# Substitutions in a minibinder against a GYD family protein

The target was a GYD family protein from Methanobacterium.

Target sequence: MQKYVLLGNWTDKARETFLEIPERVKLTKKIIGELKGSIEFFFTMGEYDFVAIIDMPDEESMVKYLFKAYEARYITIKTLRAWTDAEFAEMVSEI

Starting binder, the first template: GELTLEEFEEAIREGESEEFKEAASEFLEQLKEIGISAQTLVNLFNKNPELLEEFIEVLRKAAQ

All structures and outcomes here were computed, and none was tested by experiment.

## Tyrosine in place of Phe45

With tyrosine in place of Phe45, interaction with the target was predicted to be disfavoured. The phenylalanine had rested against the target's Phe67, whereas tyrosine found no lasting partner. Its added hydroxyl may have been hard to accommodate in nonpolar surroundings. The template stayed unchanged.

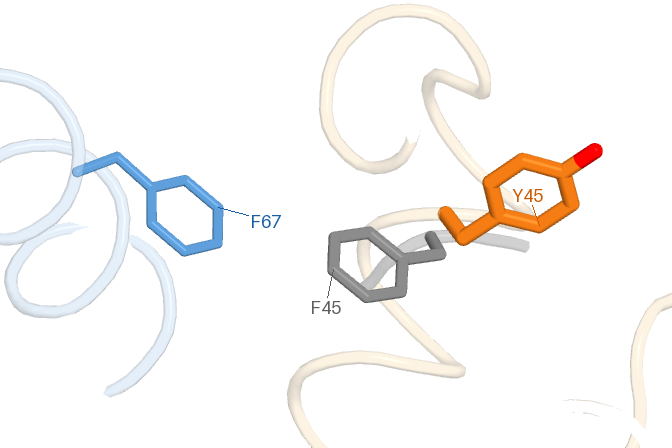
Tyrosine in place of Phe45 near target Phe67, with the old side chain gray, the new one orange and the target blue. Here and below, any dashes link polar atoms that lie close in one sampled model; the text counts only contacts that most of the models share.

## Tryptophan in place of Phe55

If tryptophan were put in place of Phe55, predicted binding would be essentially untouched. Either ring lay against target Phe67. Binder Glu54 and Val58 gained contact with Phe67, and binder Leu59 with target Tyr70, while binder Phe45 lost Phe67. These shifts may have balanced out, and the substitution was not kept.

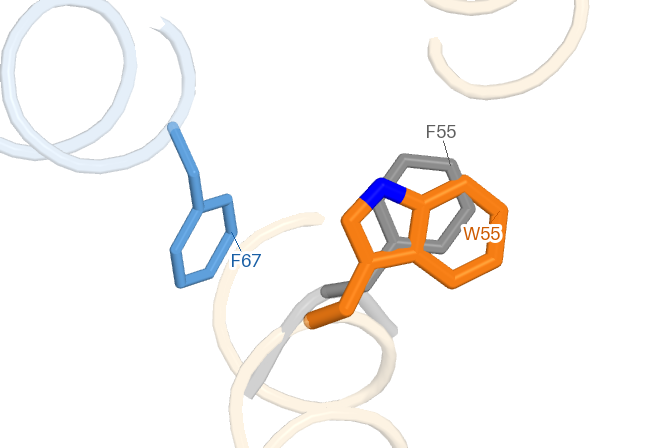
Tryptophan in place of Phe55, beside target Phe67.

## Phenylalanine in place of Leu44, glutamine in place of Leu51

In the variant with phenylalanine in place of Leu44 and glutamine in place of Leu51, modelled binding was weaker than in the template. Leu44 had touched target Glu60 and Val63, and Leu51 target Lys64. The variant could not be placed reliably, so blaming either added bulk or added polarity would be conjecture. Both leucines stayed.

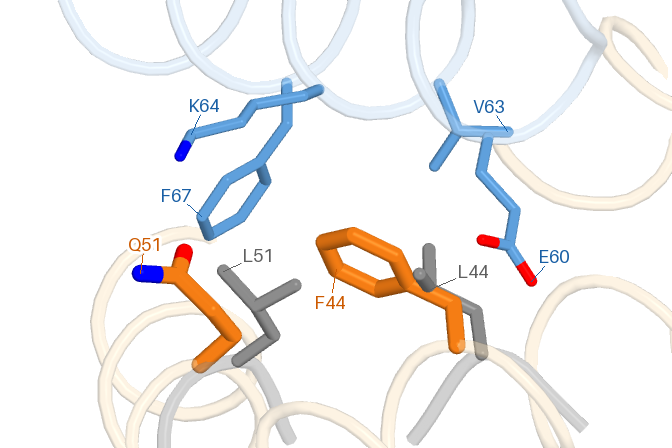
Phenylalanine in place of Leu44 and glutamine in place of Leu51, with target Glu60, Val63, Lys64 and Phe67.

## Lysine in place of Ile36

For the binder carrying lysine in place of Ile36, computed association was disfavoured relative to the template. This loop isoleucine had contacted target Glu59 and Val63. Lysine formed a salt bridge with Glu59 but let go of Val63. Apparently neither that bridge nor new hydrogen bonds from binder Ala23 and Glu26 to target Tyr70 made up for the hydrophobic side chain, and the variant was dropped.

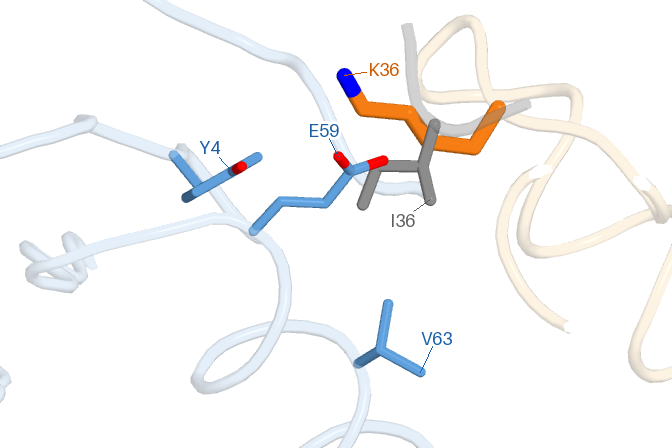
Lysine in place of Ile36, with target Tyr4, Glu59 and Val63.

## Lysine in place of Thr40, methionine in place of Leu44

In the prediction, lysine in place of Thr40 with methionine in place of Leu44 appeared to boost binding. Both sat in the binder's third helix. Threonine had simply touched target Glu59, and lysine added a salt bridge. Flexible methionine kept leucine's contacts with target Glu60 and Val63 and also reached Glu59.

Elsewhere, binder Glu54 and Val58 met target Phe67 as binder Phe45 left it. Binder Lys61 reached target Glu71, and binder Lys47 lost its salt bridge to Glu60. Charge pairing or fuller packing could have explained the gain. This variant became the template.

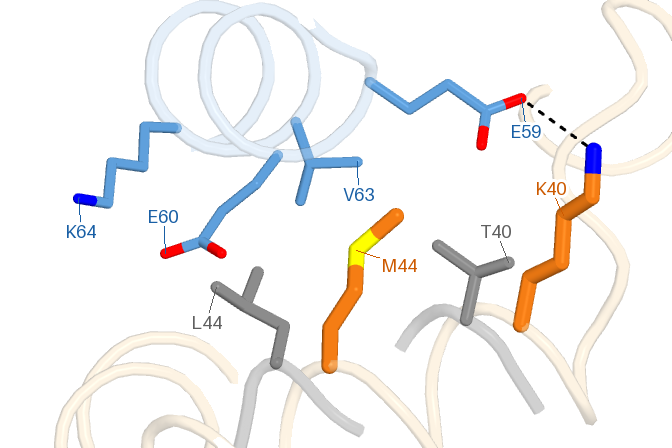
Lysine in place of Thr40 and methionine in place of Leu44, with target Glu59, Glu60, Val63 and Lys64.

## Isoleucine in place of Leu59, valine in place of Ala62

With isoleucine in place of Leu59 and valine in place of Ala62, predicted affinity climbed. In the binder's fourth helix, Leu59 had lacked a stable target contact, but isoleucine reached target Tyr70. Valine retained alanine's contact with Tyr70 and extended to target Arg73, while binder Ala23 gained a backbone hydrogen bond to Tyr70. Together the branched side chains probably enclosed that ring better. Both were carried forward.

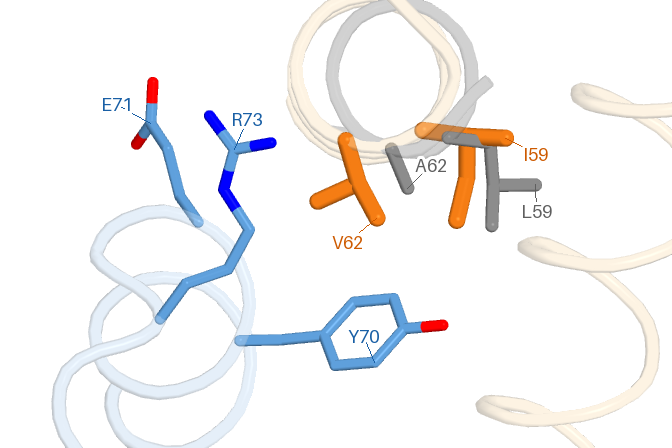
Isoleucine in place of Leu59 and valine in place of Ala62, with target Tyr70, Glu71 and Arg73.

## Methionine in place of Gln30

With methionine in place of Gln30, interaction with the target was predicted to be favoured. The glutamine, in the binder's second helix, had made no persistent target contact. Methionine settled against target Tyr70 and Ile77, although binder Leu41 lost touch with target Val63. A nonpolar chain of similar length likely suited this hydrophobic patch better than an amide. The substitution joined the template.

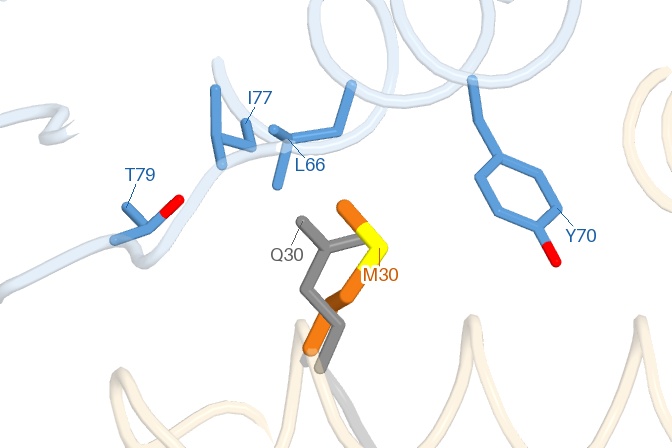
Methionine in place of Gln30, with target Leu66, Tyr70, Ile77 and Thr79.

## Lysine in place of Ile34, aspartate in place of Lys40

If lysine were put in place of Ile34 and aspartate in place of Lys40, binding would be expected to be severely compromised. Ile34, in the second helix, had lain against Tyr4, Thr79, Leu80 and Arg81 on the target's strands, and Lys40 had paired with target Glu59. No dependable arrangement of the complex emerged. Burying a charge at 34 or facing Glu59 with another acid could each have hurt. Neither substitution was kept.

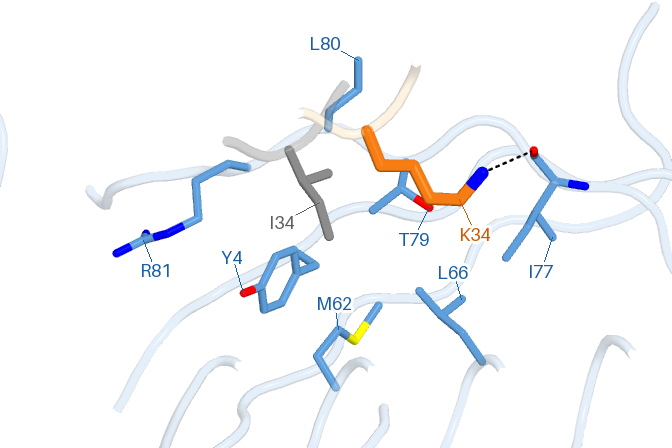
Lysine in place of Ile34, with target residues including Tyr4, Thr79, Leu80 and Arg81.

## Glutamate in place of Ile34, aspartate in place of Lys61

In the variant with glutamate in place of Ile34 and aspartate in place of Lys61, modelled binding was far weaker than in the template. Of isoleucine's partners, glutamate retained only target Thr79, with a hydrogen bond. Lys61 had formed a salt bridge with target Glu71, where aspartate now brought like charges together. Binder Met30, Leu31 and Met44 also lost target Ile77, Val63 and Glu60, respectively. Poorer packing and repulsion plausibly both contributed, and the template stood.

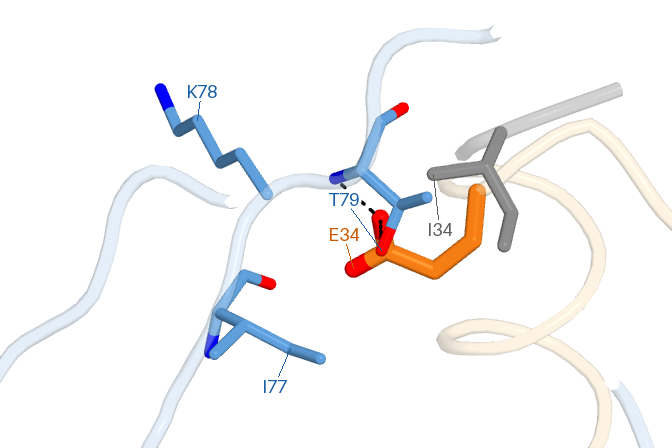
Glutamate in place of Ile34, with the old binder laid onto the new pose beside target Ile77, Lys78 and Thr79.

## Tyrosine in place of Gln64

For the binder carrying tyrosine in place of Gln64, computed association was on par with the template. Neither side chain at the binder's C-terminus engaged the target consistently, so the aromatic ring presumably had nothing to cover. Glutamine was retained.

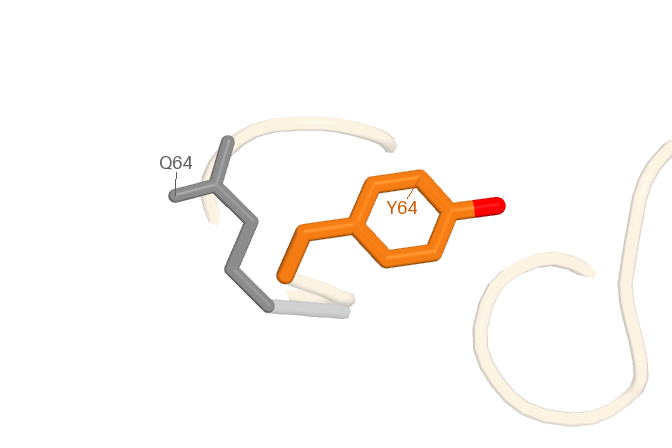
Tyrosine in place of Gln64, with no target residue near enough to draw.

## Arginine in place of Val58 and Lys61

In the prediction, arginine in place of both Val58 and Lys61 appeared to compromise binding greatly. Arginine at 61 preserved the salt bridge to target Glu71. Arginine at 58 kept valine's contacts with target Phe67 and Glu71 and also bridged to Glu71, but came close to the target's positive Lys68. That repulsion, or a bulky charged group beside Phe67, may have outweighed the new bridge, though neither substitution was tried alone. The variant was set aside.

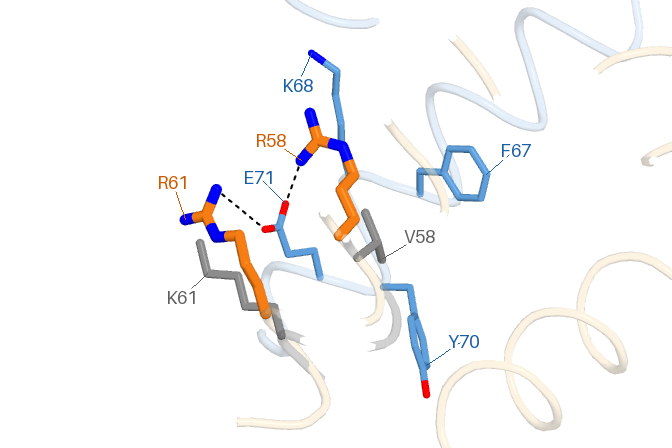
Arginine in place of Val58 and Lys61, with target Phe67, Lys68, Tyr70 and Glu71.

## Asparagine in place of Met44, tyrosine in place of Val62

With asparagine in place of Met44 and tyrosine in place of Val62, predicted affinity fell sharply. Met44 had spanned target Glu59, Glu60 and Val63, and Val62 had met target Tyr70 and Arg73. The variant's position on the target was too uncertain to supply an explanation. Asparagine may have been too short and polar, or tyrosine too large. The template was unchanged.

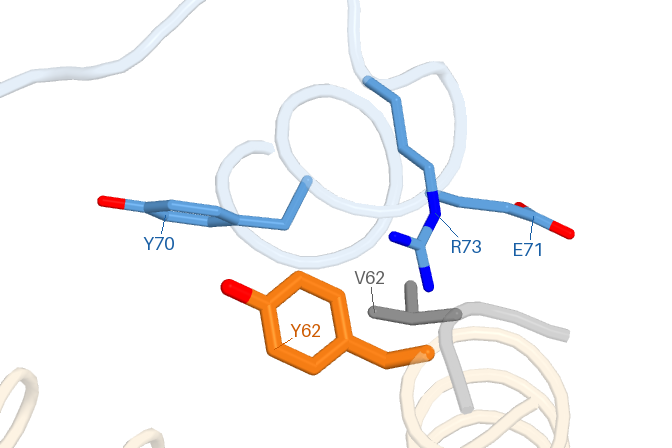
Tyrosine in place of Val62, with target Tyr70, Glu71 and Arg73.

## Glycine in place of Ile36, phenylalanine in place of Leu51

With glycine in place of Ile36 and phenylalanine in place of Leu51, interaction was predicted to be strongly disfavoured. Glycine traded packing against target Glu59 and Val63 for a backbone hydrogen bond to Glu59. Leu51 had by now touched target Glu60, Lys64 and Phe67, but phenylalanine held only Phe67. Among other shifts, binder Asn48 lost its hydrogen bond to Glu60. A looser loop or an ill-fitting ring could have been responsible, and neither substitution was adopted.

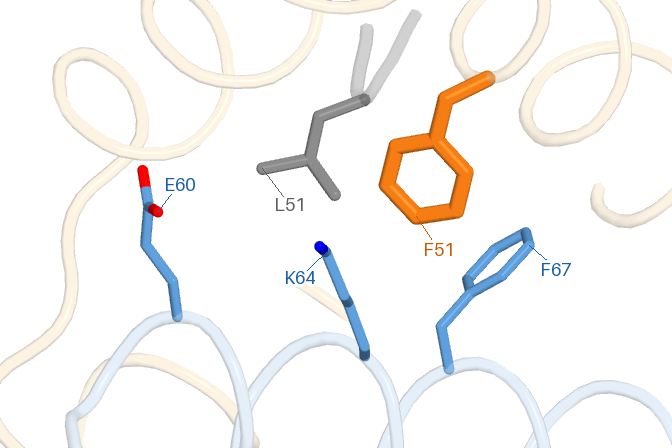
Phenylalanine in place of Leu51, with target Glu60, Lys64 and Phe67.

## Lysine in place of Ile34

If lysine alone were put in place of Ile34, predicted binding would be badly compromised. Lysine lay along target Leu66, Ile77 and Thr79 and hydrogen-bonded to Thr79, but abandoned Tyr4, Leu80 and Arg81. Binder Met30, Leu31 and Ile36 lost target Ile77, Val63 and Glu59, respectively. This substitution sufficed for a large loss, probably because the site offered a partly buried charge little compensation. Isoleucine stayed.

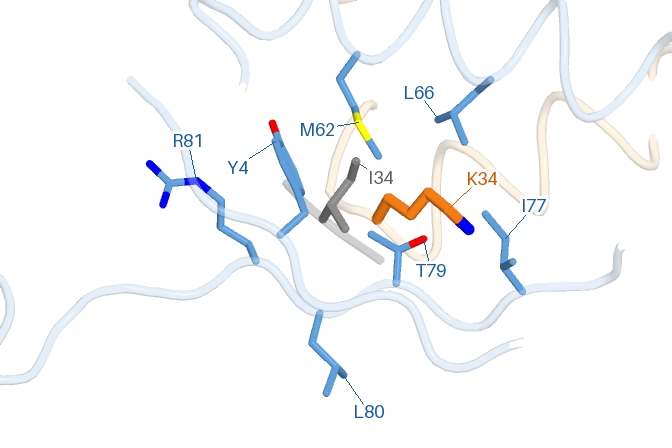
Lysine in place of Ile34, with target residues including Tyr4, Leu66, Ile77 and Thr79.

## Isoleucine in place of Glu26, asparagine in place of Ile36

In the variant with isoleucine in place of Glu26 and asparagine in place of Ile36, modelled binding was much weaker than in the template. Isoleucine at 26 still touched target Tyr70 but could not supply glutamate's hydrogen bond. Asparagine hydrogen-bonded to target Glu59 and gave up Val63. As with lysine and glycine at 36, polar bonding seemed a poor replacement for a hydrophobic side chain, although position 26 may have shared the blame. The variant was discarded.

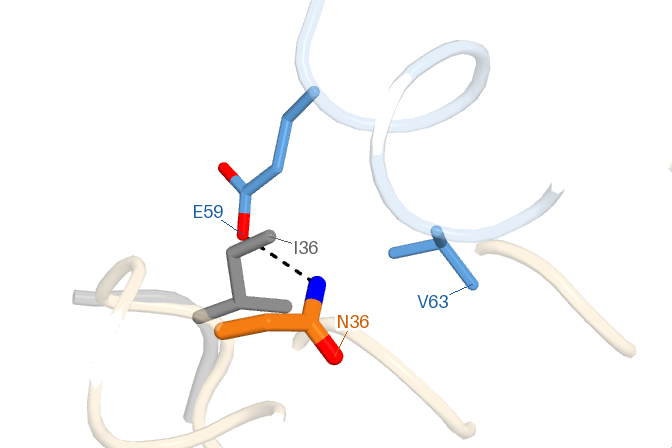
Asparagine in place of Ile36, with target Glu59 and Val63.

## Phenylalanine in place of Ile34, lysine in place of Glu53

For the binder carrying phenylalanine in place of Ile34 and lysine in place of Glu53, computed association roughly matched the template. The ring kept target Tyr4, Thr79 and Leu80 and exchanged Arg81 for Met62 and Leu66, while binder Ile36 lost target Val63. Neither residue at 53 steadily engaged the target. Position 34 thus seemed to tolerate extra bulk that remained hydrophobic. The template was retained.

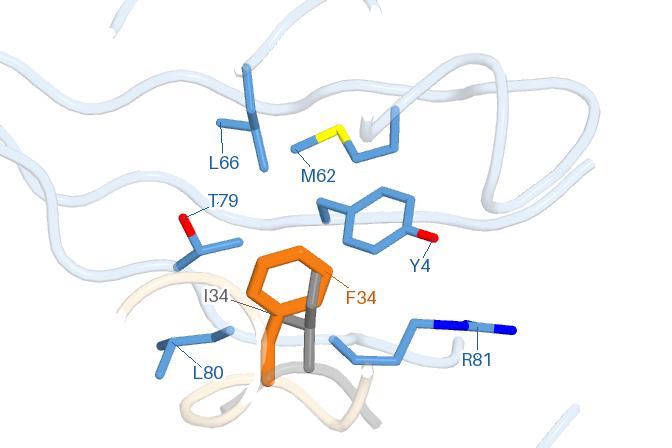
Phenylalanine in place of Ile34, with target Tyr4, Met62, Leu66, Thr79, Leu80 and Arg81.

## The resulting design and the target's preferences

The best design, predicted to bind far better than the start, carried methionine in place of Gln30 and Leu44, lysine in place of Thr40, isoleucine in place of Leu59 and valine in place of Ala62.

Final sequence: GELTLEEFEEAIREGESEEFKEAASEFLEMLKEIGISAQKLVNMFNKNPELLEEFIEVIRKVAQ

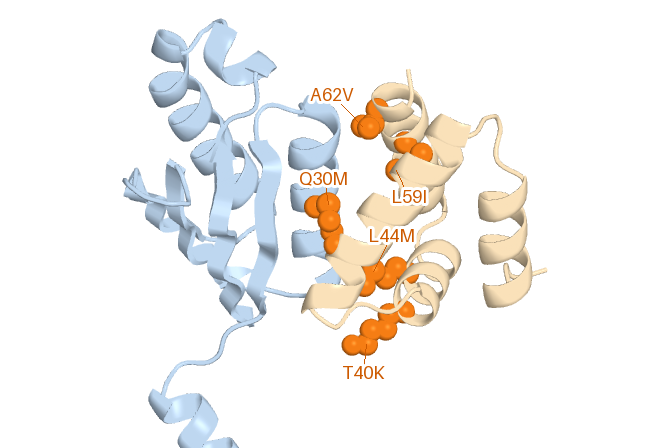
The whole final complex, with the target pale blue, the binder pale orange and side chains that differ from the start as orange spheres.

The predictions favoured a broad hydrophobic face on the binder. Position 34 called for isoleucine or phenylalanine against the target's strands. Binder Leu31, Ile36 and Met44 covered target Val63, while binder Phe27, Leu51, Phe55 and Val58 surrounded target Phe67. Binder Met30, Ile59 and Val62 supplied nonpolar packing around target Tyr70.

Around that face, the predictions favoured complementary polar groups: lysines at 40 and 61 opposite target Glu59 and Glu71, and hydrogen bonds from binder Glu26 and Asn48 to target Tyr70 and Glu60.

They most directly disfavoured lysine at 34 or 36 and tyrosine at 45. Paired substitutions also argued, less conclusively, against acids at 34, 40 or 61, glycine or asparagine at 36, and arginine at 58. At 34 and 36, no variant that exchanged a hydrophobic side chain for a hydrogen bond or salt bridge held its predicted affinity.